Designing a nanobody against pyridoxamine 5'-phosphate oxidase

The target is pyridoxamine 5'-phosphate oxidase from Amycolatopsis, possibly a single domain of it: MVDDVGFGLLLDRQQCLALLRTASLGRVIYTHRAMPAVRPVRFTVVDDAVVFAVPPGSPLYAGARDAVVAFEADEFAADLGAGWYVSLLGRATESAAVDLGELPCPCPPPAGASHRFLRVPAETISGHRIACHAE

The starting nanobody, numbered sequentially along its chain: QVQLQESGGGLVQAGGSLRLSCAASGSGLSVLKMGWYRQAPGKQRELVAHSILEILTTYADSVKGRFTISRDNAKNTVYLQMNSLKPEDTAVYYCNAKVLGSRGRVRQYWGQGTQVTVSS

Predicted starting complex, target first:
Amino acid sequence: MVDDVGFGLLLDRQQCLALLRTASLGRVIYTHRAMPAVRPVRFTVVDDAVVFAVPPGSPLYAGARDAVVAFEADEFAADLGAGWYVSLLGRATESAAVDLGELPCPCPPPAGASHRFLRVPAETISGHRIACHAE
Amino acid sequence: QVQLQESGGGLVQAGGSLRLSCAASGSGLSVLKMGWYRQAPGKQRELVAHSILEILTTYADSVKGRFTISRDNAKNTVYLQMNSLKPEDTAVYYCNAKVLGSRGRVRQYWGQGTQVTVSS
Repeated sequence: MVDDVGFGLLLDRQQCLALLRTASLGRVIYTHRAMPAVRPVRFTVVDDAVVFAVPPGSPLYAGARDAVVAFEADEFAADLGAGWYVSLLGRATESAAVDLGELPCPCPPPAGASHRFLRVPAETISGHRIACHAE
Repeated sequence: QVQLQESGGGLVQAGGSLRLSCAASGSGLSVLKMGWYRQAPGKQRELVAHSILEILTTYADSVKGRFTISRDNAKNTVYLQMNSLKPEDTAVYYCNAKVLGSRGRVRQYWGQGTQVTVSS
């Protein structure tokens, strides 16, 4: 059995952080009413932490602020034979606003609402690269 | 700021080989991802191959086994060795790079393209 702790070949901390910097979409796993919830978020990396926008008053804001959450991001080739994924755990706290850039889609965000930002430092981080059947 | 210079394109007979190069200008660049895309007339630009952090490479299915991406970090240069070329490989080949800037933002750069023509 090849190393099956995680899927693929293990990455070190600096490789994980560098890969996160190449991506802009991830997902936050948080607790809502004592149950796990998952929300896709746009993010950037600042000082070894992920920072993402949330709408004020949202279940994500209420459930993640000042709580331990998980975060995951990935990128895979279309045939799924190559890629990477990174996950981290950390305590989410409110952060100063960051510039996440323009959305590429024609679906603008709701007008008039200012977003809040949450920061999750990479307290526990791990990741793998996938190279299935590489010759 | 950062400029990508492609070279190595040209005309070649089917079954032949070409080696493309793409050099990134600048010193101390932190290049997170480099690769090659191609666009044939009337078609959308498609990924051919890219190298992520020199630890992971990916290839389009149509080029696996025939094309090899490699990188010379000292020269900030990426190469595409293209073997067993087919007429359907005819396209403009573009270099692409994602570079971590001095202010911590990732920026994407494109080369101007180099023509590869494979005659039957």

All structures and binding effects here are computed predictions that experiments would have to confirm.

1. What does I52M/T57F do to the starting design, our first reference? The predicted effect is negative, and the reference stays. In the binder's CDR2, Ile52 only grazes the target's Leu19, Glu75 and Trp84, and Thr57 grazes its Ala82. With both changes, no reliable binding pose emerges, so the contacts cannot show which is responsible.

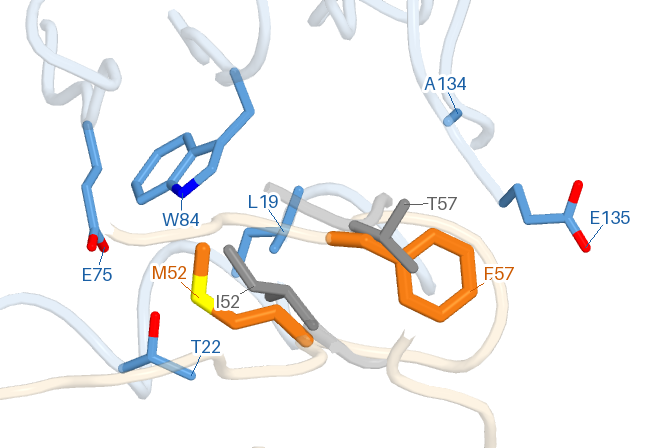
I52M/T57F near the target's Leu19, Thr22, Glu75 and Trp84, with old side chains in gray, new ones in orange and target residues in blue. Dashes in these pictures mark polar contacts in a single prediction; the text counts only contacts that most of the models share.

2. How does T58K/R103H fare? Its predicted effect is positive, making it the new reference. In CDR2, Thr58 rested against the target's Ala77 and Ala82, whereas Lys58 forms a salt bridge with Glu75, which the binder's Lys33 gives up. In CDR3, Arg103 had no lasting contact, but His103 makes a backbone-to-backbone hydrogen bond with the target's Asp47. The whole pose also shifts, so neither change can take the credit alone.

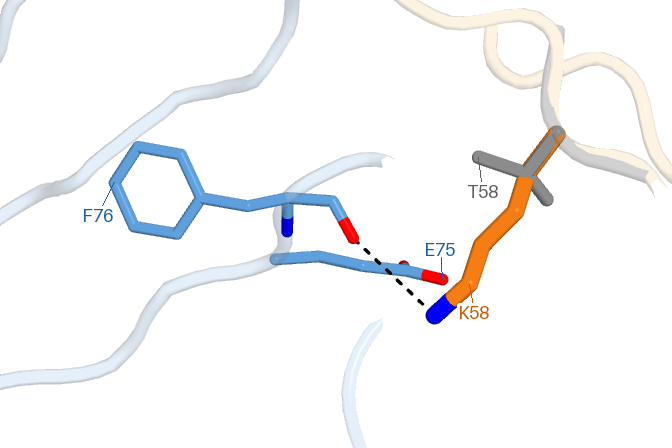
T58K beside the target's Glu75 and Phe76, with the old binder laid onto the new pose.

3. What happens with V106A in CDR3? The predicted effect is positive, and Ala106 joins the reference. Valine and alanine both lie against Arg21 in the target's helix, and the binder's Lys98 gains a hydrogen bond to that arginine's backbone. The smaller side chain may let the loop settle more comfortably.

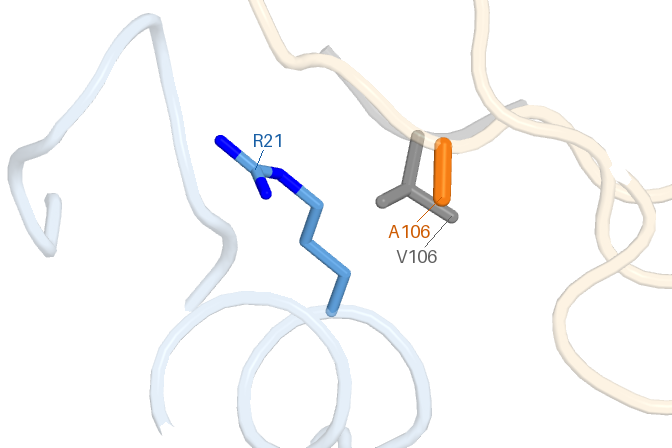
V106A next to the target's Arg21.

4. And K33W/G104Y? Here the predicted effect is strongly negative, so both changes are dropped. In the reference, Lys33 of CDR1 touches the target's Thr22 and hydrogen-bonds to its backbone, while the backbone of CDR3's Gly104 bonds to the target's Arg21. The variant has no dependable pose. Either large ring could crowd the helix, but the pair cannot be separated.

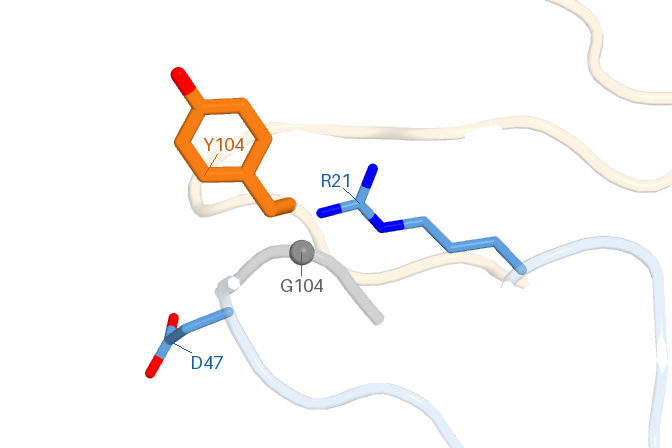
G104Y near the target's Arg21 and Asp47.

5. What comes of I55S in CDR2? The predicted effect is negative, and Ile55 is retained. Isoleucine nestles against the target's Leu19, Trp84 and Arg129, while serine offers only a hydrogen bond to Arg129. The binder's neighbouring Leu56 also loses touch with the target's Glu75 and Ala82. A small polar group seems a poor substitute for hydrophobic cover of this patch.

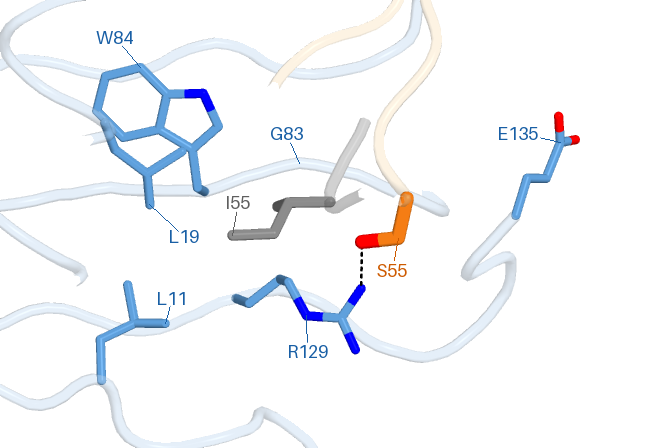
I55S among the target's Leu11, Leu19, Trp84 and Arg129.

6. How does L53M compare? Its predicted effect is neutral, leaving the reference as it is. Leucine and methionine at this CDR2 position both lean on Ala18 and Leu19 of the target's helix, so the two similarly sized hydrophobic side chains appear interchangeable.

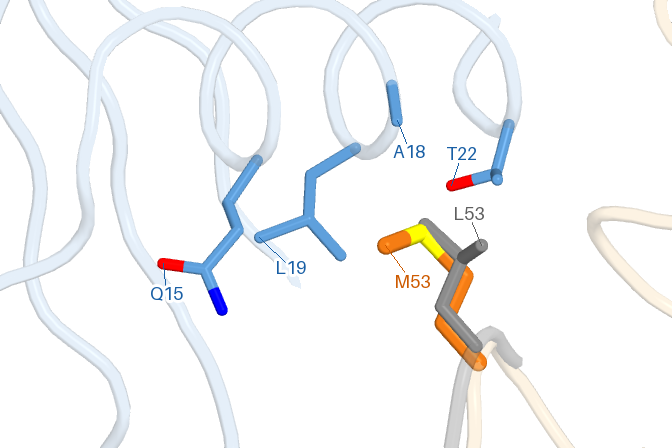
L53M beside the target's Ala18 and Leu19.

7. What does L56F bring to CDR2? The predicted effect is positive, and Phe56 is carried forward. Leucine touched the target's Glu75, Ala77, Ala82 and Trp84; phenylalanine lets go of Ala77 but adds Phe76 and Gly83. Its flat ring probably covers these strands more fully. Nearby, the binder's Leu32, Ile52 and Ile55 gain contacts with the target's helix, although Leu53 loses its own.

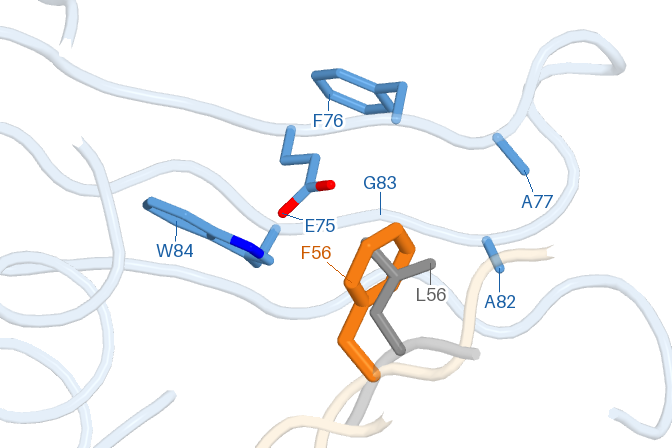
L56F with the target's Glu75, Phe76, Ala82, Gly83 and Trp84.

8. What follows from K33R in CDR1? The predicted effect is neutral, so the reference keeps lysine. Arginine preserves the contact with the target's Thr22 and adds a hydrogen bond to its backbone, but the binder's Lys98 loses contact with the same threonine. Gain and loss may cancel.

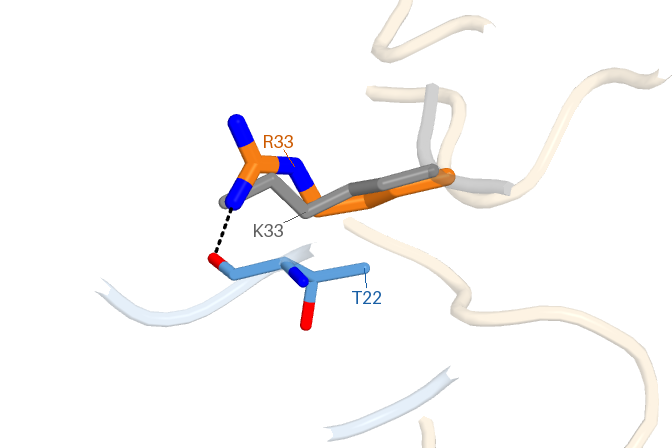
K33R at the target's Thr22.

9. What about K33R/R105P? This pair has a negative predicted effect and is set aside. Arg33 again bonds to the backbone of the target's Thr22. In CDR3, Arg105 lay against the target's Val46 and hydrogen-bonded to the backbone of Asp99; proline touches only Thr44. The binder's His103, Gly104 and Ala106 also lose their hold on the target's Asp47 and Arg21. Since K33R alone was neutral, the likely cause is proline, which cannot donate a hydrogen bond and may reshape the loop.

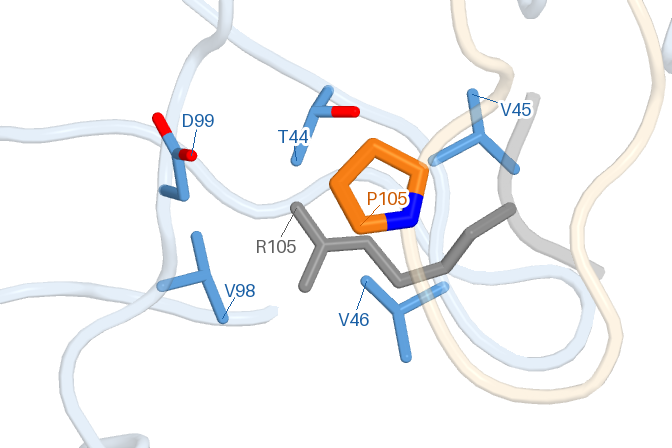
R105P near the target's Thr44, Val46 and Asp99.

10. How does K33R/E54D turn out? With a neutral predicted effect, it does not replace the reference. Arg33 behaves as it did alone. At CDR2 position 54, glutamate and aspartate each only brush the target's Arg129, which may be why shortening the acid matters little.

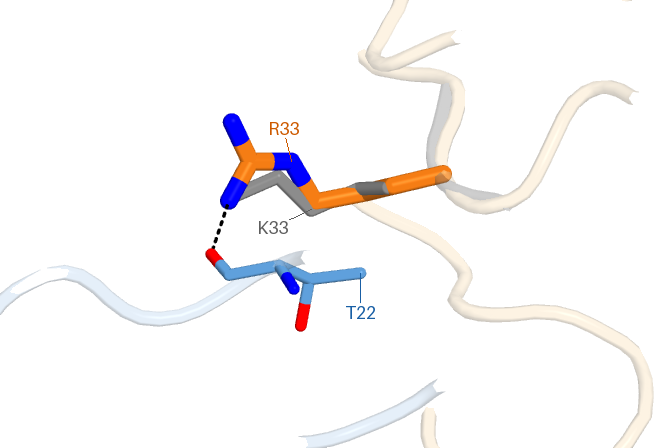
K33R beside the target's Thr22.

11. Where does K33R/G104E lead? The predicted effect is negative, and the reference stands. Arg33 repeats its contacts with the target's Thr22. Glu104 replaces glycine's backbone hydrogen bond to the target's Arg21 with a salt bridge, but it also presses on Asp47 and approaches the like-charged Asp48. The binder's His103 and Ala106 lose their contacts with Asp47 and Arg21. With K33R neutral alone, glutamate is the probable cause: a new salt bridge need not pay for repulsion and a disturbed loop.

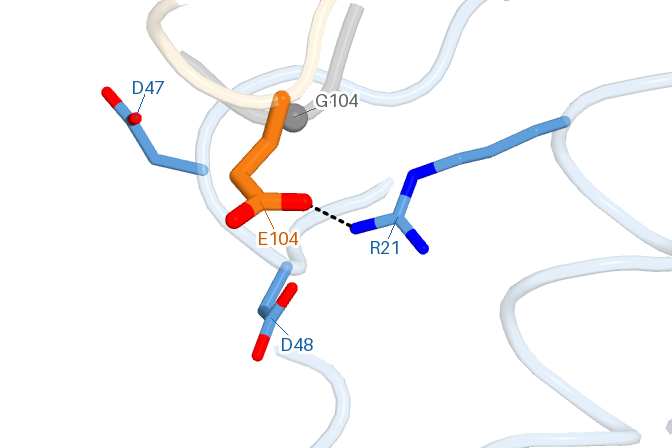
G104E among the target's Arg21, Asp47 and Asp48.

12. What is the result of I52L/F56Y in CDR2? It is negative in predicted effect, so neither change is kept. Leu52 retains isoleucine's contacts with the target's Leu19 and Thr22 and adds Trp84. Tyr56 keeps most of phenylalanine's partners but loses the target's Phe76, while the binder's Leu32 and Lys33 come away from Thr22. Either the added hydroxyl or the altered branching could disturb the fit.

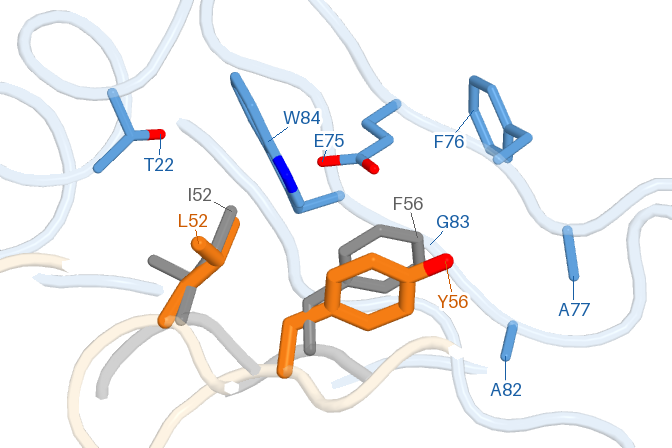
I52L/F56Y near the target's Thr22, Glu75, Phe76 and Trp84.

13. What does G101I do in CDR3? The predicted effect is neutral, and glycine remains. Neither residue makes a lasting contact with the target. Elsewhere, the binder's Lys98 gains a hydrogen bond to the backbone of the target's Arg21, and Arg105 loses its bond to Asp99, apparently an even exchange.

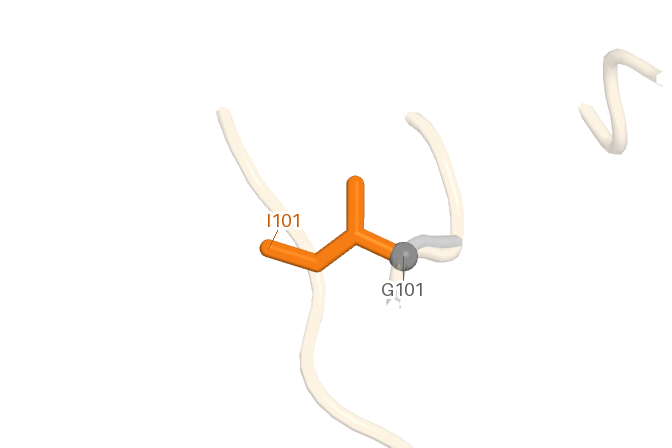
G101I, with no target residue close enough to be drawn.

14. How do the CDR3 changes L100R/R105Y perform? Their predicted effect is negative, and the reference holds. Leu100 sat against the target's Arg21; Arg100 does too, but puts two positive charges together. Tyr105 keeps the hydrogen bond to the backbone of the target's Asp99 while moving from Val46 to Thr44. Repulsion is a plausible cause, though the tyrosine may contribute.

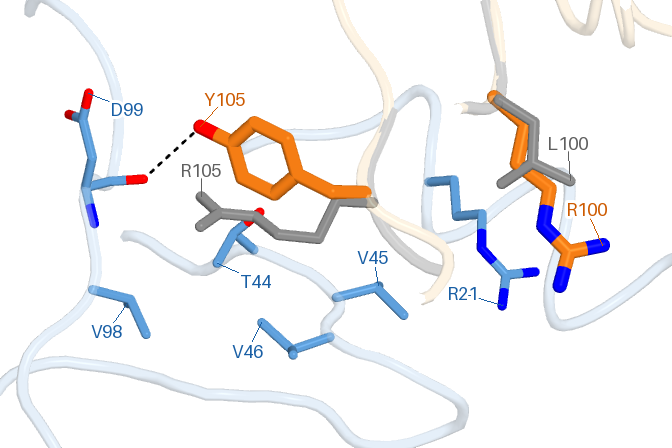
L100R/R105Y near the target's Arg21, Thr44, Val46 and Asp99.

15. What happens with I52R/G104P? The predicted effect is strongly negative, and the pair is discarded. The reference has Ile52 against the target's Leu19 and Thr22, and Gly104 bonded through its backbone to Arg21, but the variant finds no credible pose. A charge on a largely nonpolar surface could be to blame, as could a rigid proline in place of flexible glycine.

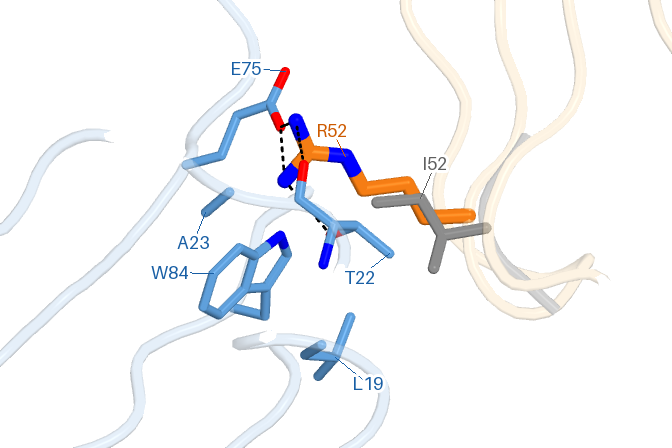
I52R near the target's Leu19, Thr22, Glu75 and Trp84.

The best design is the reference from round 7, carrying L56F/T58K/R103H/V106A. It is predicted to be far better than the start, with moderate confidence in its interface: QVQLQESGGGLVQAGGSLRLSCAASGSGLSVLKMGWYRQAPGKQRELVAHSILEIFTKYADSVKGRFTISRDNAKNTVYLQMNSLKPEDTAVYYCNAKVLGSHGRARQYWGQGTQVTVSS

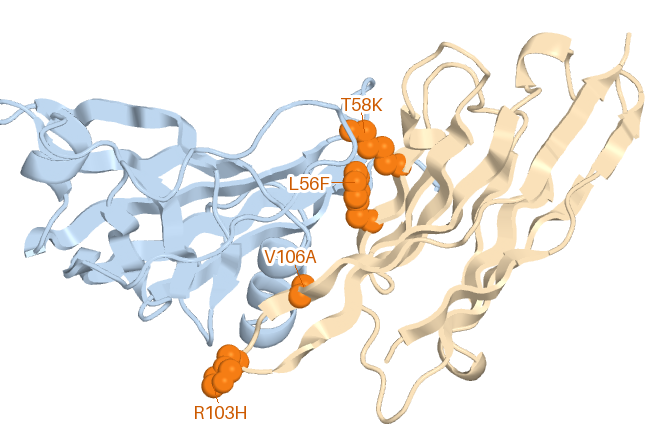
The whole final complex, with the target in pale blue, the binder in pale orange and side chains that differ from the start as orange spheres.

So what does this target want from a binder? In CDR2, the predictions favor hydrophobic cover: isoleucine over serine at 55, against the target's Leu19 and Arg129, and phenylalanine over leucine at 56, against Phe76, Gly83 and Trp84. Lysine at 58 complements the target's Glu75, though it was tested only together with His103. Every variant that replaced Ile52 fared worse, always with a second change present.

Around the target's Arg21 and Thr22, the predictions favor a small alanine at binder position 106 and accept lysine or arginine at 33. They also support keeping CDR3's Leu100, Gly104 and Arg105, with the loop's hydrogen bonds to the target's Arg21, Asp47 and Asp99, although this evidence comes from paired changes. Binder positions 53, 54 and 101 tolerate the substitutions tried. The features to avoid, by inference, are any replacement for Gly104, proline at 105, and like charges beside the target's Arg21 or Asp48.